# Reading an antibody interface with an AtuA-like protein, mutant by mutant

The target is an AtuA-like ferredoxin-fold domain-containing protein.

Target sequence: MSPVEPTLVSPSERSPGQPLDDSVTVPLHRLAHARAGDKGDRLNLALFAYDPDHYALLLEQVTEERVLALFAHRGASRVRRYPMPGLAGMNLVIDDVLQGGVNGALNLDGHGKTLSFLLLDMTIEVK

Starting antibody Fv, with heavy and light chains each numbered sequentially: VH: QVQLVQSGAEVKKPGASVKVSCKGSGYAFKEWTMHWVRQAPGQRLEWIGEIFAQNGETKYNQKFKGRVTLTVDISASTAYMELSSLRSEDTAVYYCARMSYKPNSFFLAIWGQGTLVTVSS VL: DVVMTQSPLSLPVTPGEPASISCRSSQSVDDSDGDSLLNWYLQKPGQSPQLLIYGASNRASGVPDRFSGSGSGTDFTLKISRVEAEDVGVYYCMQALELPYTFGQGTKVEIK

Predicted complex (target, then binder):
């Protein structure tokens, strides 16, 4: 039973010639793609970095708190994050977000795609 | 250094409308829910409503029955509360506050400085 | 609406002495996981409310350890182990389980 260490580039080892105020913000969809699934009132979003060199940045910034803030207005009560470093990815399990849609749910494709786009609009600061 | 800075005090006549602004800085404004709370003189704090800045989705205290409208301008990182058909009992300090989150814990951690709205004839 | 009732409404204290404030809700404010969505705020004279306690018992960042919260369900308590002059103001409990979110009447703590 060994912890899986991500193969990531540490942001703290950036070149000293890069000014700190040269950071740029981009939406998460520029750095990663996501797939949605659900079970009952729980949403599962799998997120994968396009470039593994960005994985450390995503782990730093795609936090459980920020994801919960994005989904709280839809009833989300908890977010659990499960890193998948071998895939430069993470699994985000979001509780209670589909509660109103389960009994009156018309179509997962409508709800799941909309909710993945909500995640993918998160702003990421690239330093 | 998350900050919420509100517009200045307003004096209005009954029947008028008021629009209070709340500019957020030091955080990703569109990713958080902004709340509005008021406090009339000698009264308890009273929750007015909330707006999720990214998509403009709102929830209102039913007590205000369509007299309140919450909006955002994401490009300006500013939330607005508009209260119409003002009455003397709407005289209060109006606060914006950002909701903060822990697992199974929701709380208003960051508050604006408040905006006094006075409704007098 | 969930009605929040505080007791006492006025609490004169001698500096250095303990203070205790009760908050009761008209229905349980615990979620399905058993966590209490009950917060405490202090509003000092002329200031905005500031968070003291979240989730019934967790101190917010920078809050001195003389403040403690306890309780569950419908019955909650805020305690100040030794009141200091800077602790004067109005204390509010707030429930965040159901809309509309609601506050207690406030407990005015003042130095006697």
């Amino acid at each position: 039973m060994s912890p899986v260490e991500p193969t990531l580039v540490s942001p703290s080892e950036r070149s000293p010639g890069q000014p700190l105020d040269d950071s740029v913000t981009v939406p998460l969809h520029r750095l990663a793609h996501a797939r949605a699934g659900d079970k009952g009132d729980r949403l599962n979003l799998a997120l994968f970095a396009y470039d593994p060199d960005h994985y450390a940045l995503l782990l730093e910034q795609v936090t459980e708190e920020r994801v919960l803030a994005l989904f709280a207005h839809r009833g989300a009560s908890r977010v659990r994050r499960y890193p998948m470093p071998g895939l430069a990815g993470m699994n985000l399990v979001i509780d209670d977000v589909l509660q109103g849609g389960v009994n009156g749910a018309l179509n997962l494709d409508g709800h799941g795609k909309t909710l993945s786009f909500l995640l993918l609009d998160m702003t990421i600061e690239v330093k | 250094q998350v900050q919420l800075v509100q517009s200045g005090a307003e004096v209005k006549k009954p029947g008028a409308s008021v629009k209070v602004s709340c500019k957020g800085s030091g955080y990703a404004f569109k990713e958080w829910t902004m709340h509005w709370v008021r406090q009339a003189p000698g009264q308890r704090l009273e929750w007015i409503g909330e707006i999720f800045a990214q998509n403009g989705e709102t929830k209102y205290n039913q007590k205000f029955k369509g007299r309140v409208t919450l909006t955002v301008d994401i490009s300006a990182s500013t939330a607005y509360m508009e209260l119409s058909s003002l009455r003397s009992e709407d005289t209060a300090v109006y606060y914006c506050a950002r909701m903060s989150y822990k697992p199974n814990s929701f709380f208003l951690a960051i508050w604006g400085q408040g905006t006094l709205v006075t409704v007098s004839s | 609406d969930v009605v929040m009732t505080q007791s006492p409404l006025s609490l004169p204290v001698t500096p250095g002495e303990p203070a205790s404030i009760s908050c009761r809700s008209s229905q349980s404010v615990d979620d399905s996981d058993g966590d209490s969505l009950l917060n405490w705020y202090l509003q000092k004279p002329g200031q905005s409310p500031q968070l003291l306690i979240y989730g019934a018992s967790n101190r917010a960042s920078g809050v001195p350890d003389r403040f403690s919260g306890s309780g569950s369900g419908t019955d909650f308590t805020l305690k100040i182990s030794r009141v200091e002059a800077e602790d004067v103001g109005v204390y509010y409990c707030m429930q965040a389980l159901e809309l509309p979110y609601t506050f207690g009447q406030g407990t005015k703590v003042e130095i006697k």

All structures and binding effects here are computed predictions, and none has been measured.

## 1. Heavy Asn104Ser

Heavy Asn104, in CDR-H3, only grazes target Ser77 and Arg78 in the starting design. With serine there, the antibody is predicted to bind more tightly. This mutant becomes the parent, the running best on which the next mutation is made.

Ser104 forms a hydrogen bond to target Arg78. The shorter side chain probably puts its hydroxyl at a better distance from the arginine than the amide could manage.

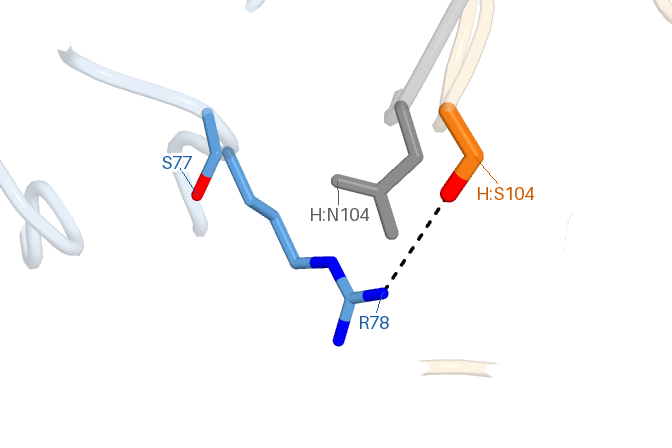
Heavy Asn104Ser, with the old side chain in gray, the new one in orange, and target Ser77 and Arg78 in blue. Dashes in these pictures mark polar contacts in a single prediction; a bond that most other predictions lack is treated as absent in the text.

## 2. Heavy Phe52Tyr

Heavy Phe52, in CDR-H2, rests against the target's helical residues Leu70, His73 and Leu118. Adding a hydroxyl to the ring gives a predicted loss, so the parent stays.

The antibody adopts a different pose, in which Tyr52 hydrogen-bonds to target Glu64 and lies against both Glu64 and Arg80. The original, largely hydrophobic patch may have neither room nor a partner for the hydroxyl, which is costly to bury unpaired.

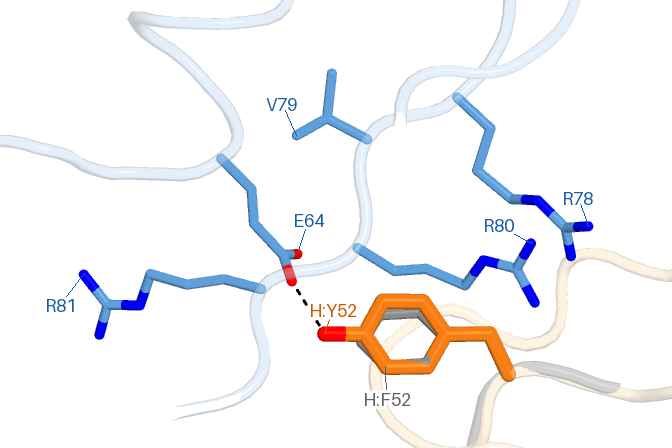
Heavy Phe52Tyr, with the parent laid onto the new pose near target Glu64, Arg78 and Arg80.

## 3. Heavy Ala28Asp

In CDR-H1, heavy Ala28 makes only glancing contact with target Thr123. The aspartate mutant is predicted to bind far more weakly and is dropped.

Asp28 and heavy Lys30 both gain hydrogen bonds to target Thr123, while heavy Glu31 loses one to it. A likely reading is that the new carboxylate competes with Glu31 and disturbs a better arrangement. New hydrogen bonds need not pay for the one they displace.

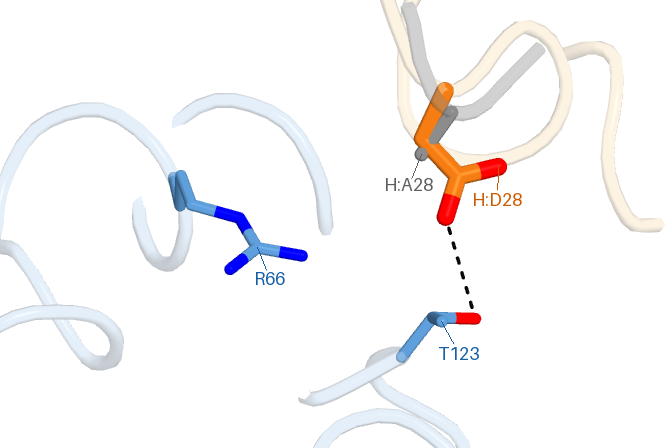
Heavy Ala28Asp beside target Arg66 and Thr123.

## 4. Heavy Gln54Leu

Heavy Gln54, in CDR-H2, hydrogen-bonds to target Asp121. Swapping it for leucine leaves predicted binding about the same, and the parent keeps glutamine.

Leu54 just brushes target Leu70, Leu118 and Asp121. Heavy Lys30 also loses its bond to the Asp121 backbone, and heavy Glu57 comes away from target His73. A little hydrophobic burial might offset these losses, but the contacts do not clearly explain the tie.

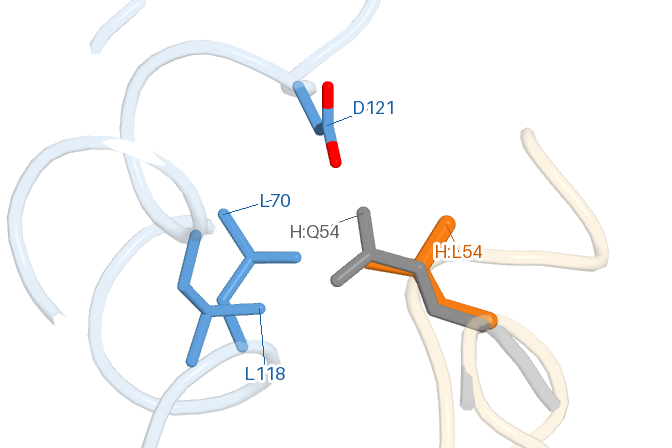
Heavy Gln54Leu with target Leu70, Leu118 and Asp121.

## 5. Heavy Glu31Ala

Heavy Glu31, in CDR-H1, forms a salt bridge with target Arg66, lies against Leu70 and Met122, and hydrogen-bonds to the side chain and backbone of Thr123. Cutting it back to alanine brings a large predicted loss, so Glu31 stays.

The mutant cannot be placed reliably on the target. Glutamate seems to act as an anchor, with a stem for packing and a charged tip for polar partners. Alanine has neither the reach nor the charge.

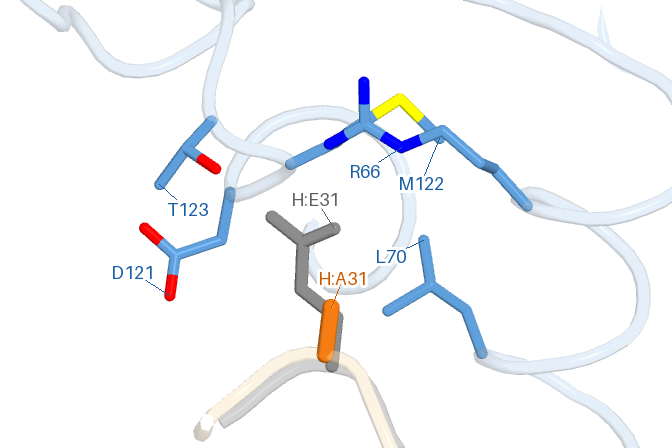
Heavy Glu31Ala laid onto the parent's pose, with target Arg66, Leu70, Met122 and Thr123.

## 6. Heavy Phe106Thr

Heavy Phe106, in CDR-H3, sits against Leu68 and Ala72 on a target helix. Threonine makes no appreciable difference to predicted binding and is not carried forward.

Thr106 has no consistent contact with the target. The bond from heavy Lys30 to the target Asp121 backbone also goes, as does the packing of heavy Glu57 against target His73. The ring apparently contributes little overall, despite touching the helix.

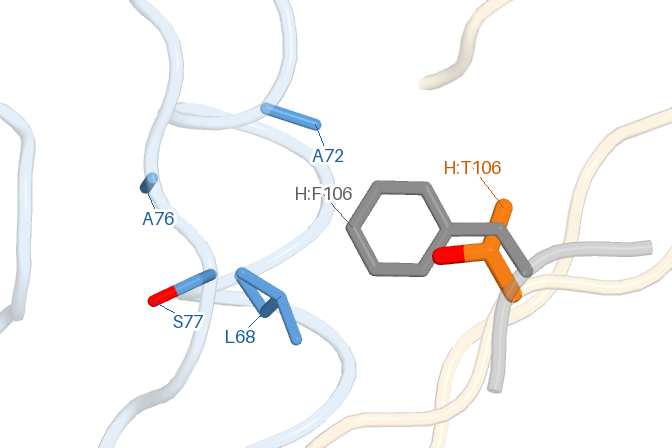
Heavy Phe106Thr near target Leu68, Ala72, Ala76 and Ser77.

## 7. Heavy Phe106Arg

The same heavy Phe106, still against target Leu68 and Ala72, now becomes arginine. The result is a predicted gain, and this mutant takes over as the parent, with Ser104 retained.

The pose shifts, yet Arg106 finds no lasting partner, so direct contacts do not account for the gain. Since threonine is neutral, removing the ring is unlikely to be the whole reason. The positive charge or the adjusted pose may help.

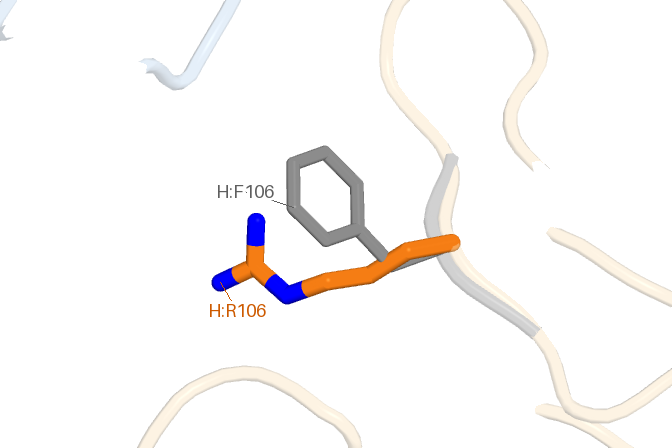
Heavy Phe106Arg, with the previous parent laid onto the new pose and no target residue close enough to draw.

## 8. Heavy Tyr101Arg

Heavy Tyr101, in CDR-H3, covers target Leu68, Ala69 and Ala72, while its backbone hydrogen-bonds to target Glu65. With arginine in its place, the antibody is predicted to bind much more weakly. Tyrosine is kept.

No dependable pose emerges. Small alanines on a helix leave a shallow, nonpolar surface that suits a broad ring, and a flexible, charged side chain probably covers it poorly, even with an acidic residue nearby.

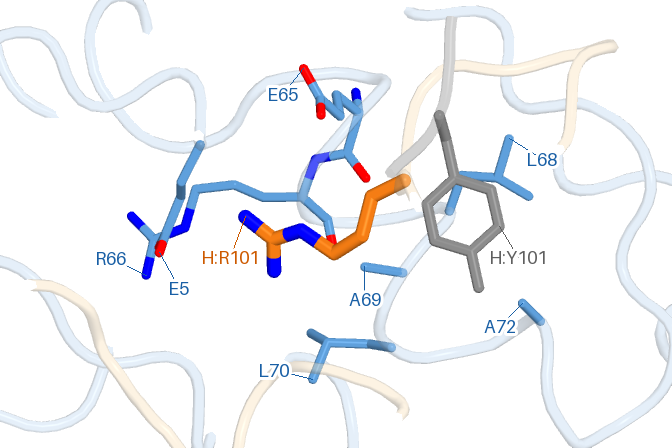
Heavy Tyr101Arg laid onto the parent's pose, with target Glu65, Leu68, Ala69 and Ala72.

## 9. Heavy Lys102Tyr

Next along CDR-H3, heavy Lys102 has no persistent contact with the target. Predicted binding is essentially unchanged with tyrosine, and the parent stands.

Tyr102 finds no regular partner either, although the pose moves and heavy Ser104 regains its hydrogen bond to target Arg78. That two such different side chains perform alike suggests this position contributes little directly.

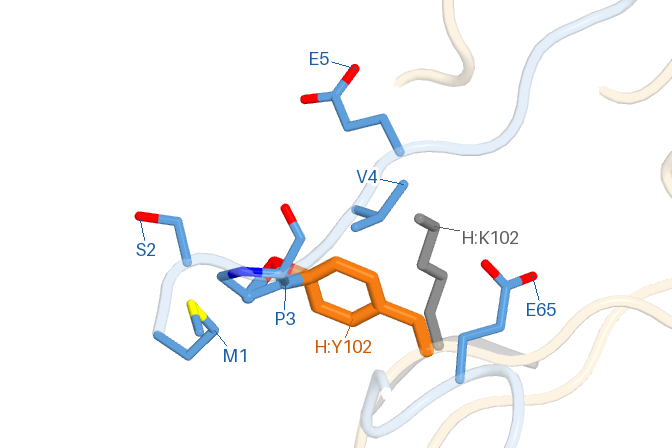
Heavy Lys102Tyr with target Met1 through Glu5, and Glu65.

## 10. Light Ser61Gln

Light Ser61, in CDR-L2, skims Met1 and Pro3 at the target's N-terminus. The glutamine mutant is predicted to bind about as tightly as the parent and is set aside.

In the shifted pose, Gln61 keeps no stable contact with the target. Chain ends are often mobile, so this one may offer a longer polar side chain little to hold.

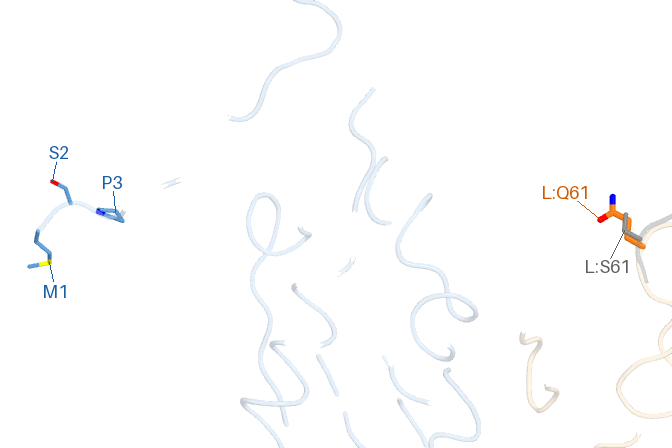
Light Ser61Gln beside target Met1, Ser2 and Pro3.

## 11. Heavy Tyr27Ala

Heavy Tyr27 lies in CDR-H1 without consistently touching the target. Replacing it with alanine produces a predicted loss, so tyrosine remains.

Ala27 makes no firm contact either, but the pose shifts and its neighbours suffer. Heavy Glu31 loses its packing against target Met122 and a hydrogen bond to Thr123, and heavy Trp32 leaves target Glu65. The tyrosine probably braces the loop that presents those side chains.

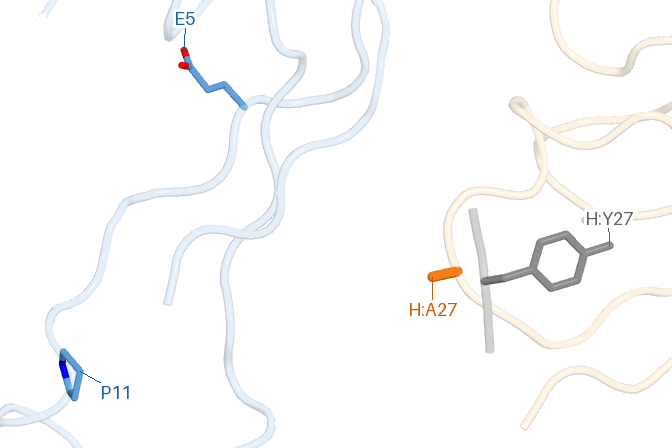
Heavy Tyr27Ala with target Glu5 and Pro11.

## 12. Heavy Lys30Arg

Heavy Lys30, in CDR-H1, forms a salt bridge with target Asp121. Arginine gives neither a clear predicted gain nor a loss, and the parent keeps lysine.

The pose adjusts, and Arg30 only grazes Asp121 despite carrying the same charge as lysine. The salt bridge may be worth little, as is common where water competes for both partners.

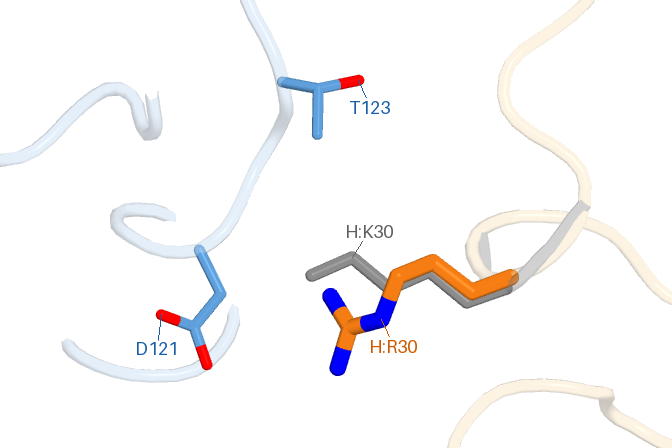
Heavy Lys30Arg near target Asp121 and Thr123.

## 13. Heavy Ala109Trp

Heavy Ala109, near the end of CDR-H3, has no regular partner on the target. Putting tryptophan there leaves the prediction roughly level, so the mutation is not kept.

The pose shifts, but even this large ring makes no sustained contact with the target. The position seems to tolerate bulk without turning it into useful packing.

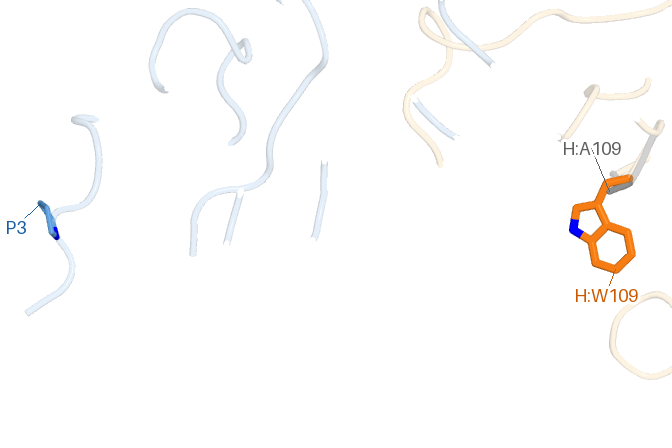
Heavy Ala109Trp with target Pro3.

## 14. Heavy Pro103Gly

Heavy Pro103, in CDR-H3, lightly touches target Glu64. The glycine mutant is predicted to bind more tightly and becomes the parent, keeping Ser104 and Arg106.

Gly103 itself only brushes target Leu68, Ser77 and Arg78, but the pose shifts and the surrounding loop engages. Heavy Tyr101 adds packing against target Glu65, heavy Ser104 hydrogen-bonds to target Arg78 again, and heavy Arg106 bonds to the backbone of target Ala76. Proline restricts the backbone, so glycine plausibly frees the loop to settle against the target.

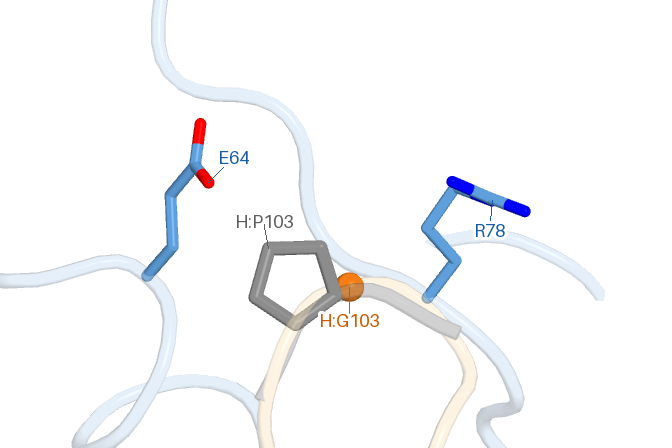
Heavy Pro103Gly near target Glu64 and Arg78.

## 15. Heavy Arg106Glu

Heavy Arg106 now hydrogen-bonds to the backbone of Ala76, in a target loop. Reversing its charge with glutamate causes a large predicted loss, and the parent is retained.

The mutant has no trustworthy pose to inspect. Glutamate cannot donate a hydrogen bond to a backbone carbonyl, and its charge may be repelled there. Since phenylalanine and threonine are tolerated in an earlier parent, the negative charge is a likelier culprit than the missing bond alone.

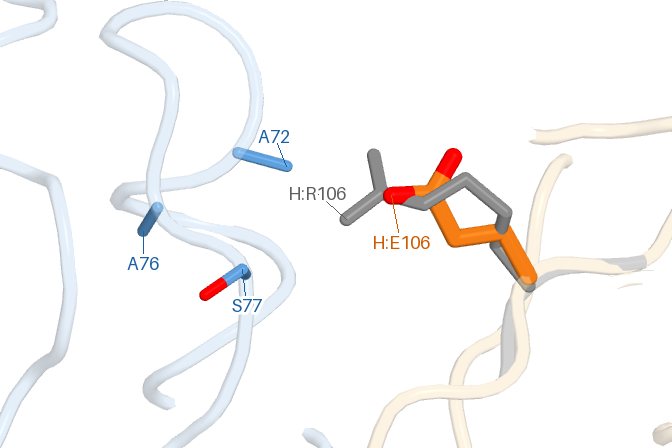
Heavy Arg106Glu laid onto the parent's pose, with target Ala72, Ala76 and Ser77.

## What this target wants from a binder

The best design in the series is heavy Pro103Gly + Asn104Ser + Phe106Arg. It is predicted to bind far more tightly than the start, with a confidently modelled interface.

Final sequence: VH: QVQLVQSGAEVKKPGASVKVSCKGSGYAFKEWTMHWVRQAPGQRLEWIGEIFAQNGETKYNQKFKGRVTLTVDISASTAYMELSSLRSEDTAVYYCARMSYKGSSRFLAIWGQGTLVTVSS VL: DVVMTQSPLSLPVTPGEPASISCRSSQSVDDSDGDSLLNWYLQKPGQSPQLLIYGASNRASGVPDRFSGSGSGTDFTLKISRVEAEDVGVYYCMQALELPYTFGQGTKVEIK

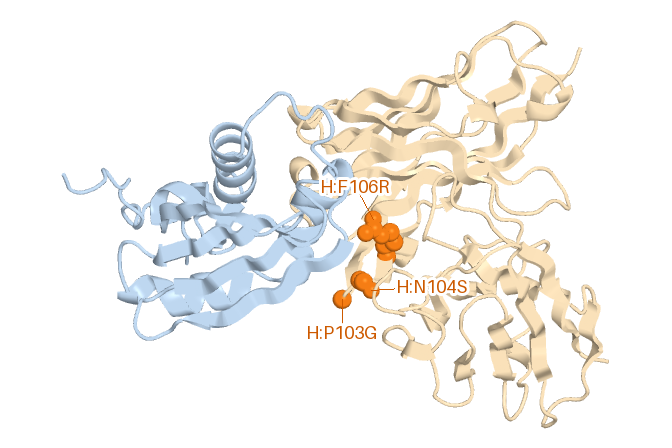
The final complex, with the target in pale blue, the antibody in pale orange, and the side chains that differ from the start as orange spheres.

The predictions favor an acidic anchor and aromatic packing on the target's helices. Heavy position 31 suits a glutamate that reaches target Arg66 and Thr123, probably supported by heavy Tyr27. Heavy 101 suits a ring over target Leu68, Ala69 and Ala72, and heavy 52 a phenylalanine against target Leu70, His73 and Leu118. Heavy Trp32 also lies against target Glu65 and Ala69, though no mutant tests it.

In CDR-H3, the predictions favor flexible glycine at heavy 103, small polar serine at 104 for target Arg78, and arginine at 106 for the target Ala76 backbone. Light Asp33 and Asp35 form salt bridges with the same Arg78, and heavy Lys59 bonds to the target His73 backbone, but these positions are also untested.

The changes to avoid, as predicted, are negative charge at heavy 28 or 106, arginine in place of the ring at heavy 101, a hydroxyl on heavy Phe52, and trimming heavy Glu31 or Tyr27 to alanine. Larger side chains at heavy 102, heavy 109 or light 61 are expected to add little.